# Shaping a minibinder against a bacterial DUF1499 protein

The target is a bacterial DUF1499 domain-containing protein.

Target sequence: MSSEQLGVKQGKLAPCPDKPNCVSSQSTSEKNGMEPISYNGTAEDALTKLKSILTNRDRTKVVEADTHYIRAEETSKLMKFVDDIEFYIDTAGEHIHFRSASRKGYSDFGVNKKRMEEIKEAFEK

Starting binder: GEEEEEELEAEIYELFEQMKGASFRERMRLMRRAMRLIEKSEDPGEVLAELEKLFPDELDEAREHEVAPLFERVLERVERKRAR

Modelled complex:
Amino acid sequence: MSSEQLGVKQGKLAPCPDKPNCVSSQSTSEKNGMEPISYNGTAEDALTKLKSILTNRDRTKVVEADTHYIRAEETSKLMKFVDDIEFYIDTAGEHIHFRSASRKGYSDFGVNKKRMEEIKEAFEK
Amino acid sequence: GEEEEEELEAEIYELFEQMKGASFRERMRLMRRAMRLIEKSEDPGEVLAELEKLFPDELDEAREHEVAPLFERVLERVERKRAR
């Protein structure tokens, strides 16, 4: 999926394709779905915390940030394949919605799910 | 360390590259060696994800024939590392 198809439209991140290389807190499918991150406090504080977590991850660069949205790119070690990581702060529900997806390949062998589990754990500390 | 892991990953990718154009017997030999190296990797799921992007046909073949039990063992290791 090209970067111009990413982002937030009417409170929604892009859908996951029908492939096991994408996870989303807004997907209802068992293949792609995960629970959103709960947060307390302001959206600004949540974004600052997410930025810190993302910049502390290996091979991860924040490439776009707004008042309610962050996109980062994580590259693989040797061949520099890129996964896109997005977060949307839903202030009404006090949830952080997310999408983590590989640009290429069919199966990610759980890489995107593991990444999001690690970020959620770091956020909840 | 990191240098040893990078050397391991590079060897895995070279083994998969050698499978292109090799006889069936040679592909099985290369595959067995590659699967054992992947099993020793610090992050075998990430290695498999990259291999799926670079060598999809060769990786699909690993699910078949005499190497299939080794591939299943690698998948089990991926699951164990995530459950931790």

All structures and binding outcomes here come from computation, and none has been measured.

## Helix 3 and the target's Ser76 to Phe81 stretch

What happens when E50R and L54V are made together? In binder helix 3, Glu50 hydrogen-bonds to target Ser76, while Leu54 rests against target Met79 and Phe81. The candidate is predicted to bind worse, and has no reliable placement on the target. Reversing the charge at 50 may disrupt the hydrogen bond, but neither swap is tested alone. The starting binder remains the parent sequence, the best so far, on which each candidate is built.

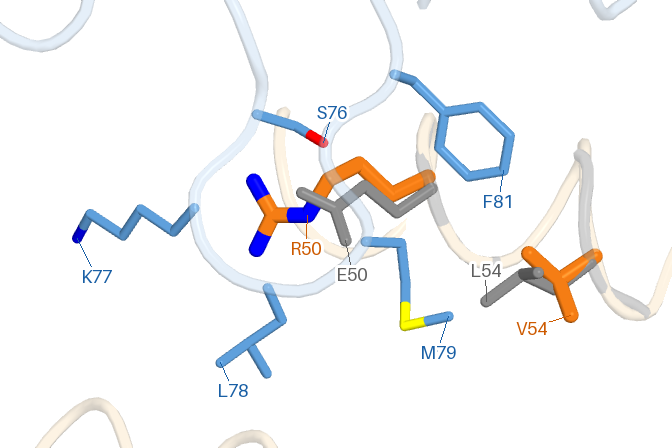
E50R and L54V overlaid on the parent's pose near target Ser76, Met79 and Phe81, with old side chains gray, new ones orange and target residues blue. In every panel, a dashed line is a polar contact in that particular model; the discussion ignores those that don't recur across predictions.

How about L54K with R82M? The first puts a charge where Leu54 meets target Met79 and Phe81; the second replaces a helix 5 arginine lying against target Lys114. Predicted affinity decreases, and the docking becomes uncertain. Lysine may suit those greasy neighbors poorly, though either swap could be responsible.

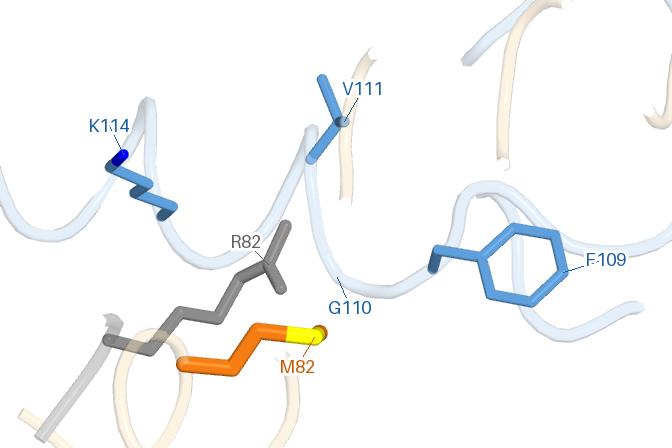
R82M overlaid on the parent's pose, near target Phe109 and Lys114.

Does Q18R matter, given that Gln18 in helix 1 has no lasting contact with the target? This candidate comes out behind in the prediction, without a dependable pose. The contacts do not explain why.

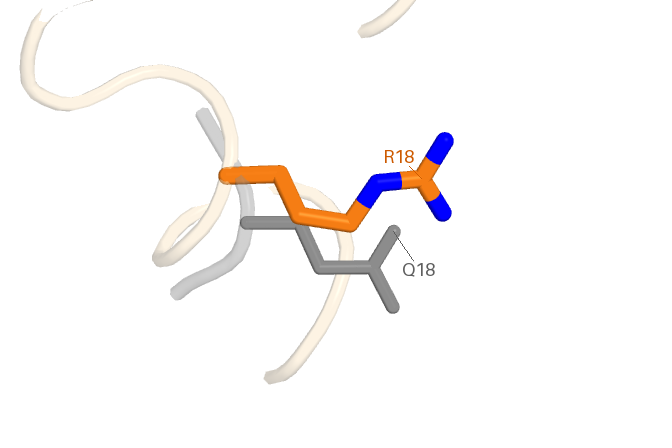
Q18R, with no target residue close enough to draw.

What does K53A do? Binder Lys53, in helix 3, lies along target Phe81 and Lys104. The result is expected to be a weaker binder, and its position is unresolved. Alanine probably cannot replace the long hydrocarbon stem that lysine lays against the aromatic ring.

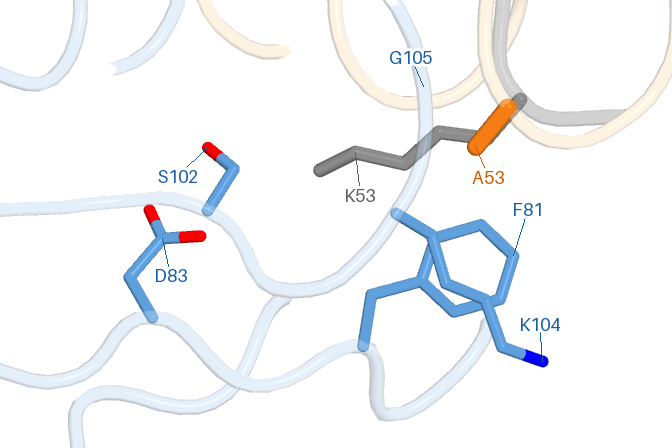
K53A near target Phe81, Asp83 and Lys104.

What if E50A is paired with L59I? Glu50 holds the hydrogen bond to target Ser76, and Leu59 in helix 4 touches target Phe109. Predicted affinity falls, with no trustworthy pose. Alanine cannot make that side-chain bond and isoleucine branches differently from leucine, so both are plausible causes.

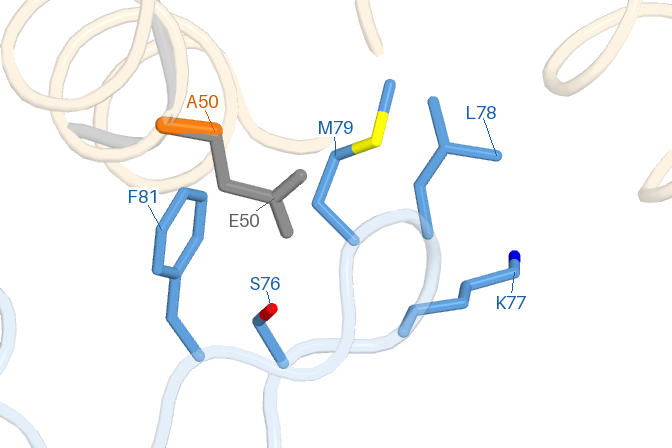
E50A near target Ser76, Met79 and Phe81.

Can E50Y alone offer target Ser76 a hydroxyl in place of Glu50's carboxylate? It is predicted to bind worse, again without a settled pose. Every replacement tried here removes the carboxylate, suggesting that this site favors glutamate's charge or shape. The parent sequence is still the starting binder.

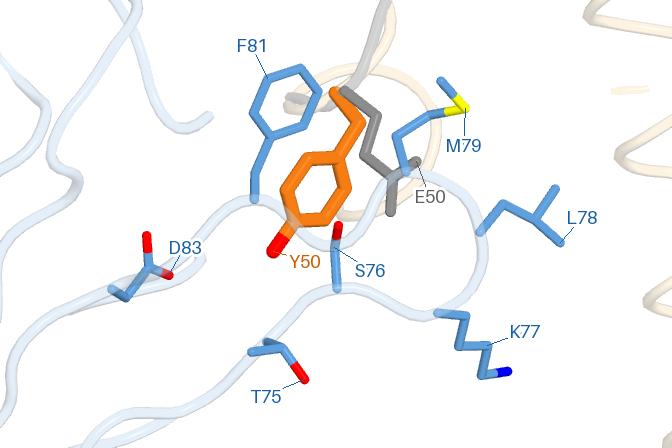
E50Y overlaid on the parent's pose, near target Ser76, Met79 and Phe81.

## The target's Phe109 and its neighbors

What follows from Y13F plus G45A? Tyr13 in helix 1 touches target Leu78, while Gly45 in helix 3 only grazes target Asp108, Phe109 and Val111. The pair is predicted to bind better and becomes the parent sequence. Phe13 meets both Leu78 and Met79, and Ala45 sits against Phe109. Binder Glu50 gains contact with Met79, including a hydrogen bond to its backbone, although binder Asp43 loses its salt bridge to target Lys114 and binder Glu52 leaves Phe109. Better hydrophobic contact or a steadier helix could explain the gain, which belongs to the two swaps jointly.

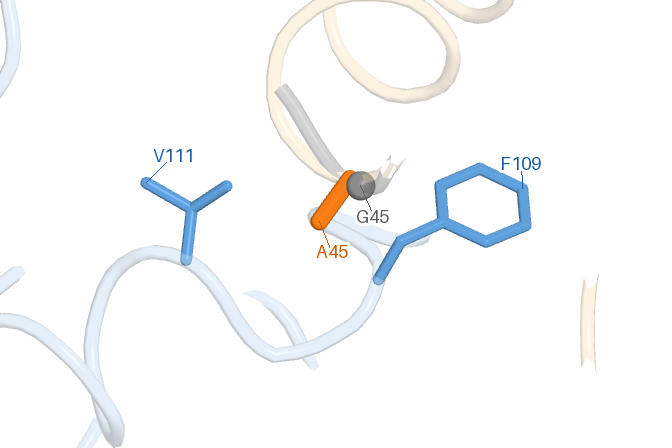
G45A beside target Phe109 and Val111.

Where does R82N lead? Binder Arg82 leans on target Lys114, close to the like charge of target Lys113. Predicted affinity increases, and the swap is kept. Asn82 hydrogen-bonds to the backbone of target Phe109, and its own backbone bonds to Lys114. The short, neutral amide probably relieves repulsion while adding a well-placed polar contact.

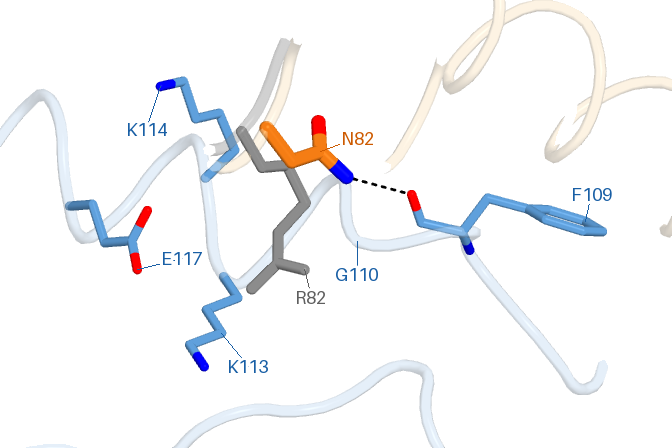
R82N near target Phe109, Lys113 and Lys114.

What then of N82A, which stays neutral but removes the amide bonded to target Phe109? It comes out behind in the prediction, so asparagine stays. The backbone bond to target Lys114 survives, but the bond to Phe109 disappears. Asparagine thus seems to contribute more than the absence of a positive charge.

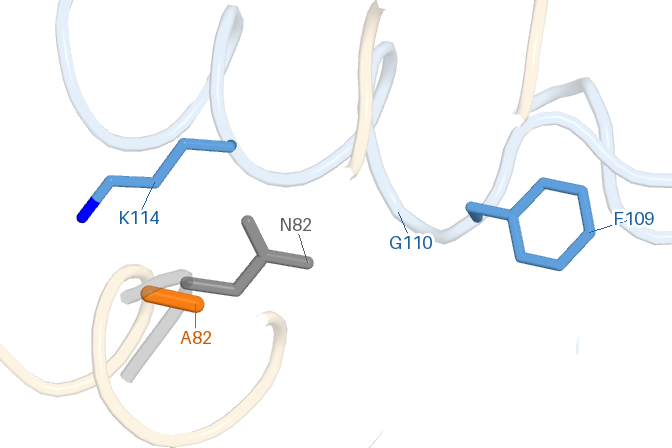
N82A near target Phe109 and Lys114.

## Helix 3 and its flanking loops

Does F55Y change anything, when Phe55, in the loop after helix 3, makes no consistent target contact? Predicted affinity is about the same, and the swap is not kept. Tyr55 finds no partner either, which may explain the tie, although a salt bridge from binder Glu46 to target Arg59 is lost.

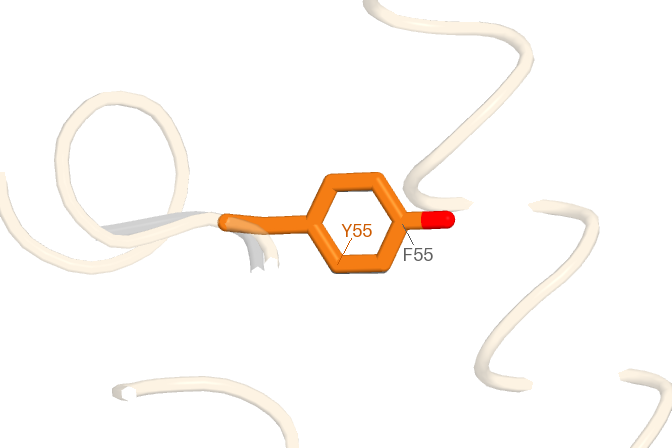
F55Y, with no target residue close enough to draw.

And D43E, which lengthens an acid in the loop before helix 3 that now has no steady partner? The candidate comes out level in the prediction, leaving the parent sequence unchanged. Glu43 does form a salt bridge with target Lys77, but perhaps water competes well enough to offset it.

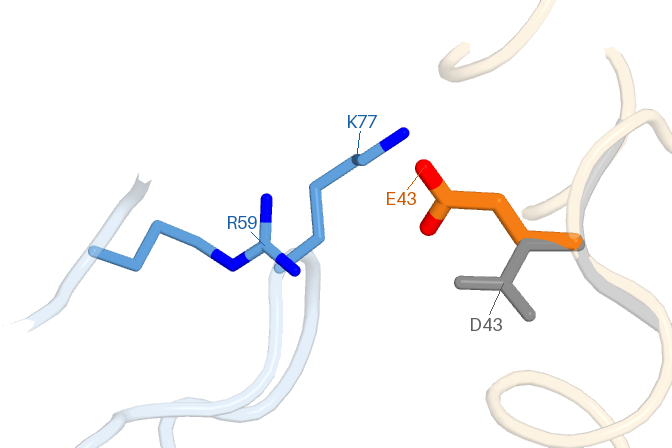
D43E near target Arg59 and Lys77.

What if L54G removes the side chain resting on target Met79 and Phe81? This is expected to be a stronger binder, and it is carried forward. Gly54 hardly reaches either residue, but its neighbors engage: Phe55 meets Met79, Lys53 forms a salt bridge with target Asp83, and Glu52 hydrogen-bonds to the backbone of target Tyr106. Binder Glu46 gives up a bond to the backbone of target Lys77. Glycine may let the end of the helix settle closer, a freedom that valine and lysine would not offer.

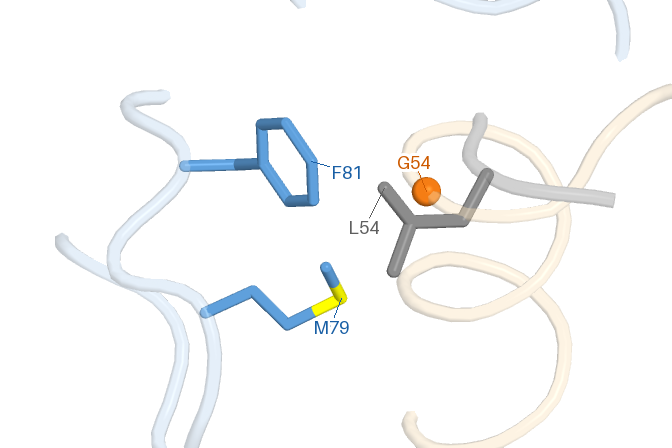
L54G beside target Met79 and Phe81.

## The side chains around the target's Phe109

How does a similar cut, L59G, fare where binder Leu59 touches target Phe109? Predicted affinity decreases sharply. Gly59 has no stable contact, and the interface shifts: binder Glu9 and Phe16 gain contacts along target Lys77 to Met79, while Glu50 and Phe55 lose their packing against Met79. Leucine probably both encloses Phe109 and supports helix 4, which glycine would loosen.

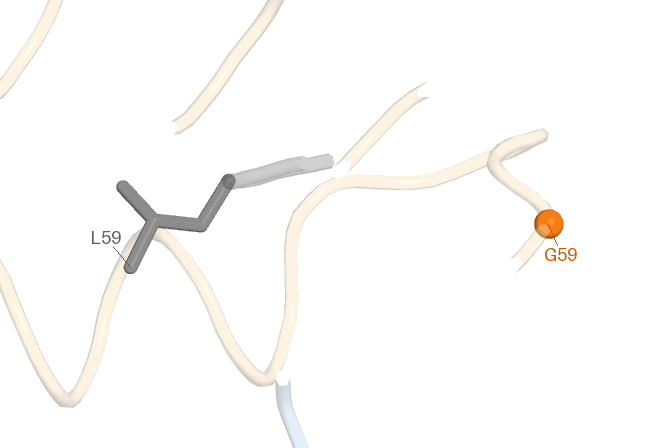
L59G with the old binder overlaid on the new pose and no target residue close enough to draw.

What comes of A45L, enlarging the methyl group that meets target Phe109? The candidate is predicted to bind far worse. Leu45 still touches the ring, but binder Asn82 loses its hydrogen bond to that residue's backbone. The extra bulk may push the target loop out of position.

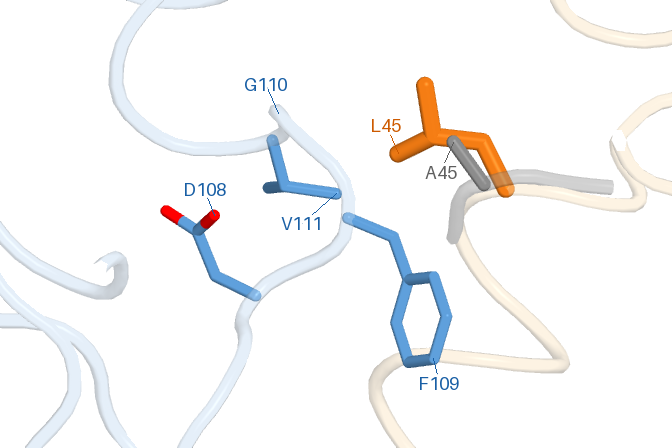
A45L near target Asp108, Phe109 and Val111.

And L48W, placing an aromatic ring where Leu48 in helix 3 contacts target Phe109? It is expected to be a much weaker binder, with no credible docked arrangement. Tryptophan is probably too large for the space around Phe109. None of these swaps is kept.

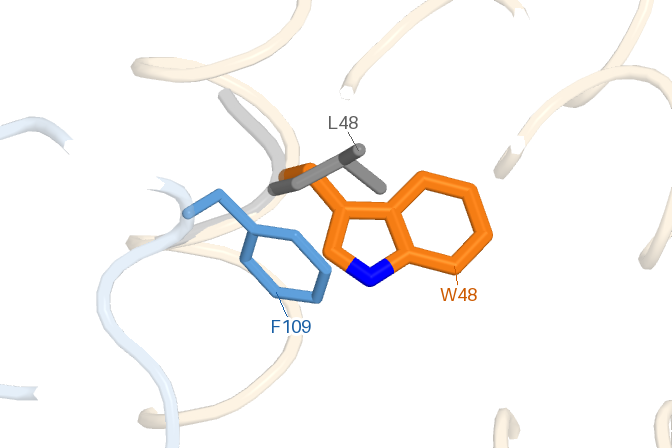
L48W beside target Phe109.

## The target's Lys77 and Met79

What is the effect of E9D, shortening the helix 1 glutamate that now forms a salt bridge with target Lys77? Predicted affinity is essentially unchanged, and glutamate stays. Asp9 only brushes Lys77 and Leu78, so the bridge appears to contribute little.

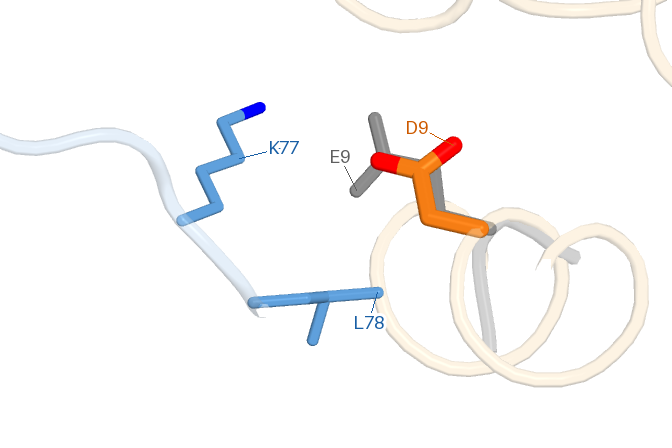
E9D near target Lys77 and Leu78.

What about F55Y together with K81P? Binder Phe55 now touches target Met79, while binder Lys81 in helix 5 skims target Lys114. The pair comes out behind in the prediction and is dropped. Tyr55 keeps the Met79 contact, Pro81 has no steady partner, and binder Val78 meets target Phe109, but Asn82 loses its hydrogen bond there. Proline may distort the helix next to Asn82, although it is not tested alone.

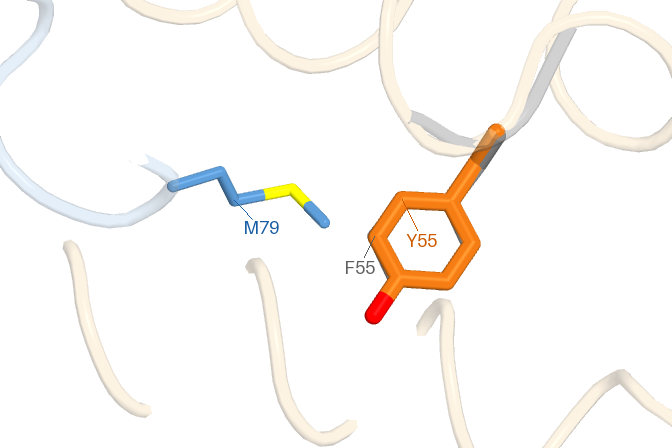
F55Y beside target Met79.

How does F55Y fare alongside D43E, with binder Phe55 on target Met79 and binder Asp43 still unpartnered? The combination is predicted to bind better, and both swaps are kept. Glu43 forms a salt bridge with target Lys77, while Tyr55 lies against Met79. Each swap made little difference alone, but that was before L54G. The rearranged interface may make one or both useful, and the credit cannot be divided.

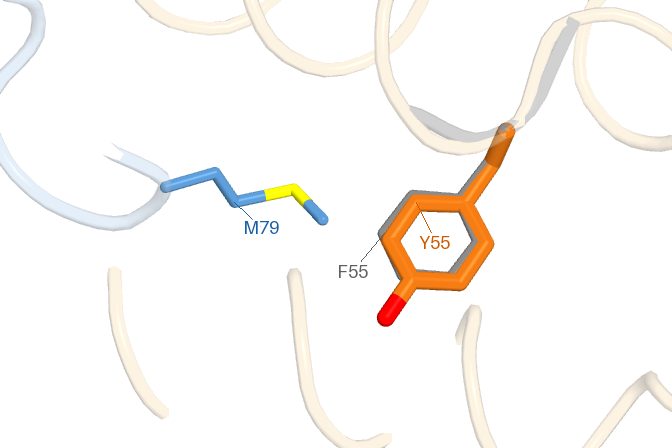
F55Y next to target Met79.

## What the target wants

The best design overall carries Y13F, D43E, G45A, L54G, F55Y and R82N. It is predicted to bind far better than the starting binder, with a confidently modelled interface.

Final binder: GEEEEEELEAEIFELFEQMKGASFRERMRLMRRAMRLIEKSEEPAEVLAELEKGYPDELDEAREHEVAPLFERVLERVERKNAR

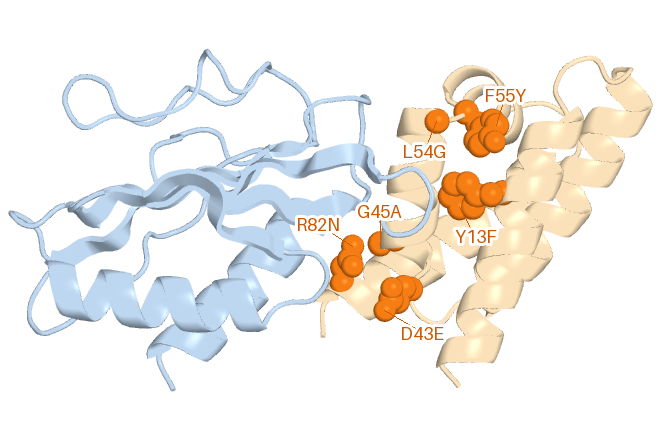
The final complex, with the target pale blue, the binder pale orange and the changed side chains as orange spheres.

Around target Phe109, the predictions favor a snug hydrophobic pocket formed by binder Ala45, Leu48, Leu59 and Leu75. Binder Asn82 adds a neutral amide that bonds to Phe109's backbone, near the target's lysines.

Along target Ser76 to Phe81, they favor glutamate at binder position 50, bonding to Ser76 and the backbones of Leu78 and Met79. Aromatic rings at 13 and 55 cover Met79, with glycine at 54 apparently making room. Binder Lys53 supplies a long stem for target Phe81 and a positive tip for target Asp83. Salt bridges to target Lys77 look secondary.

The predictions argue against extra bulk at binder positions 45 and 48, stripping the side chains at 53, 59 or 82, replacing Glu50 and, less certainly, putting proline at 81. Even arginine at 18, away from the interface, is disfavored, for reasons the contacts do not reveal.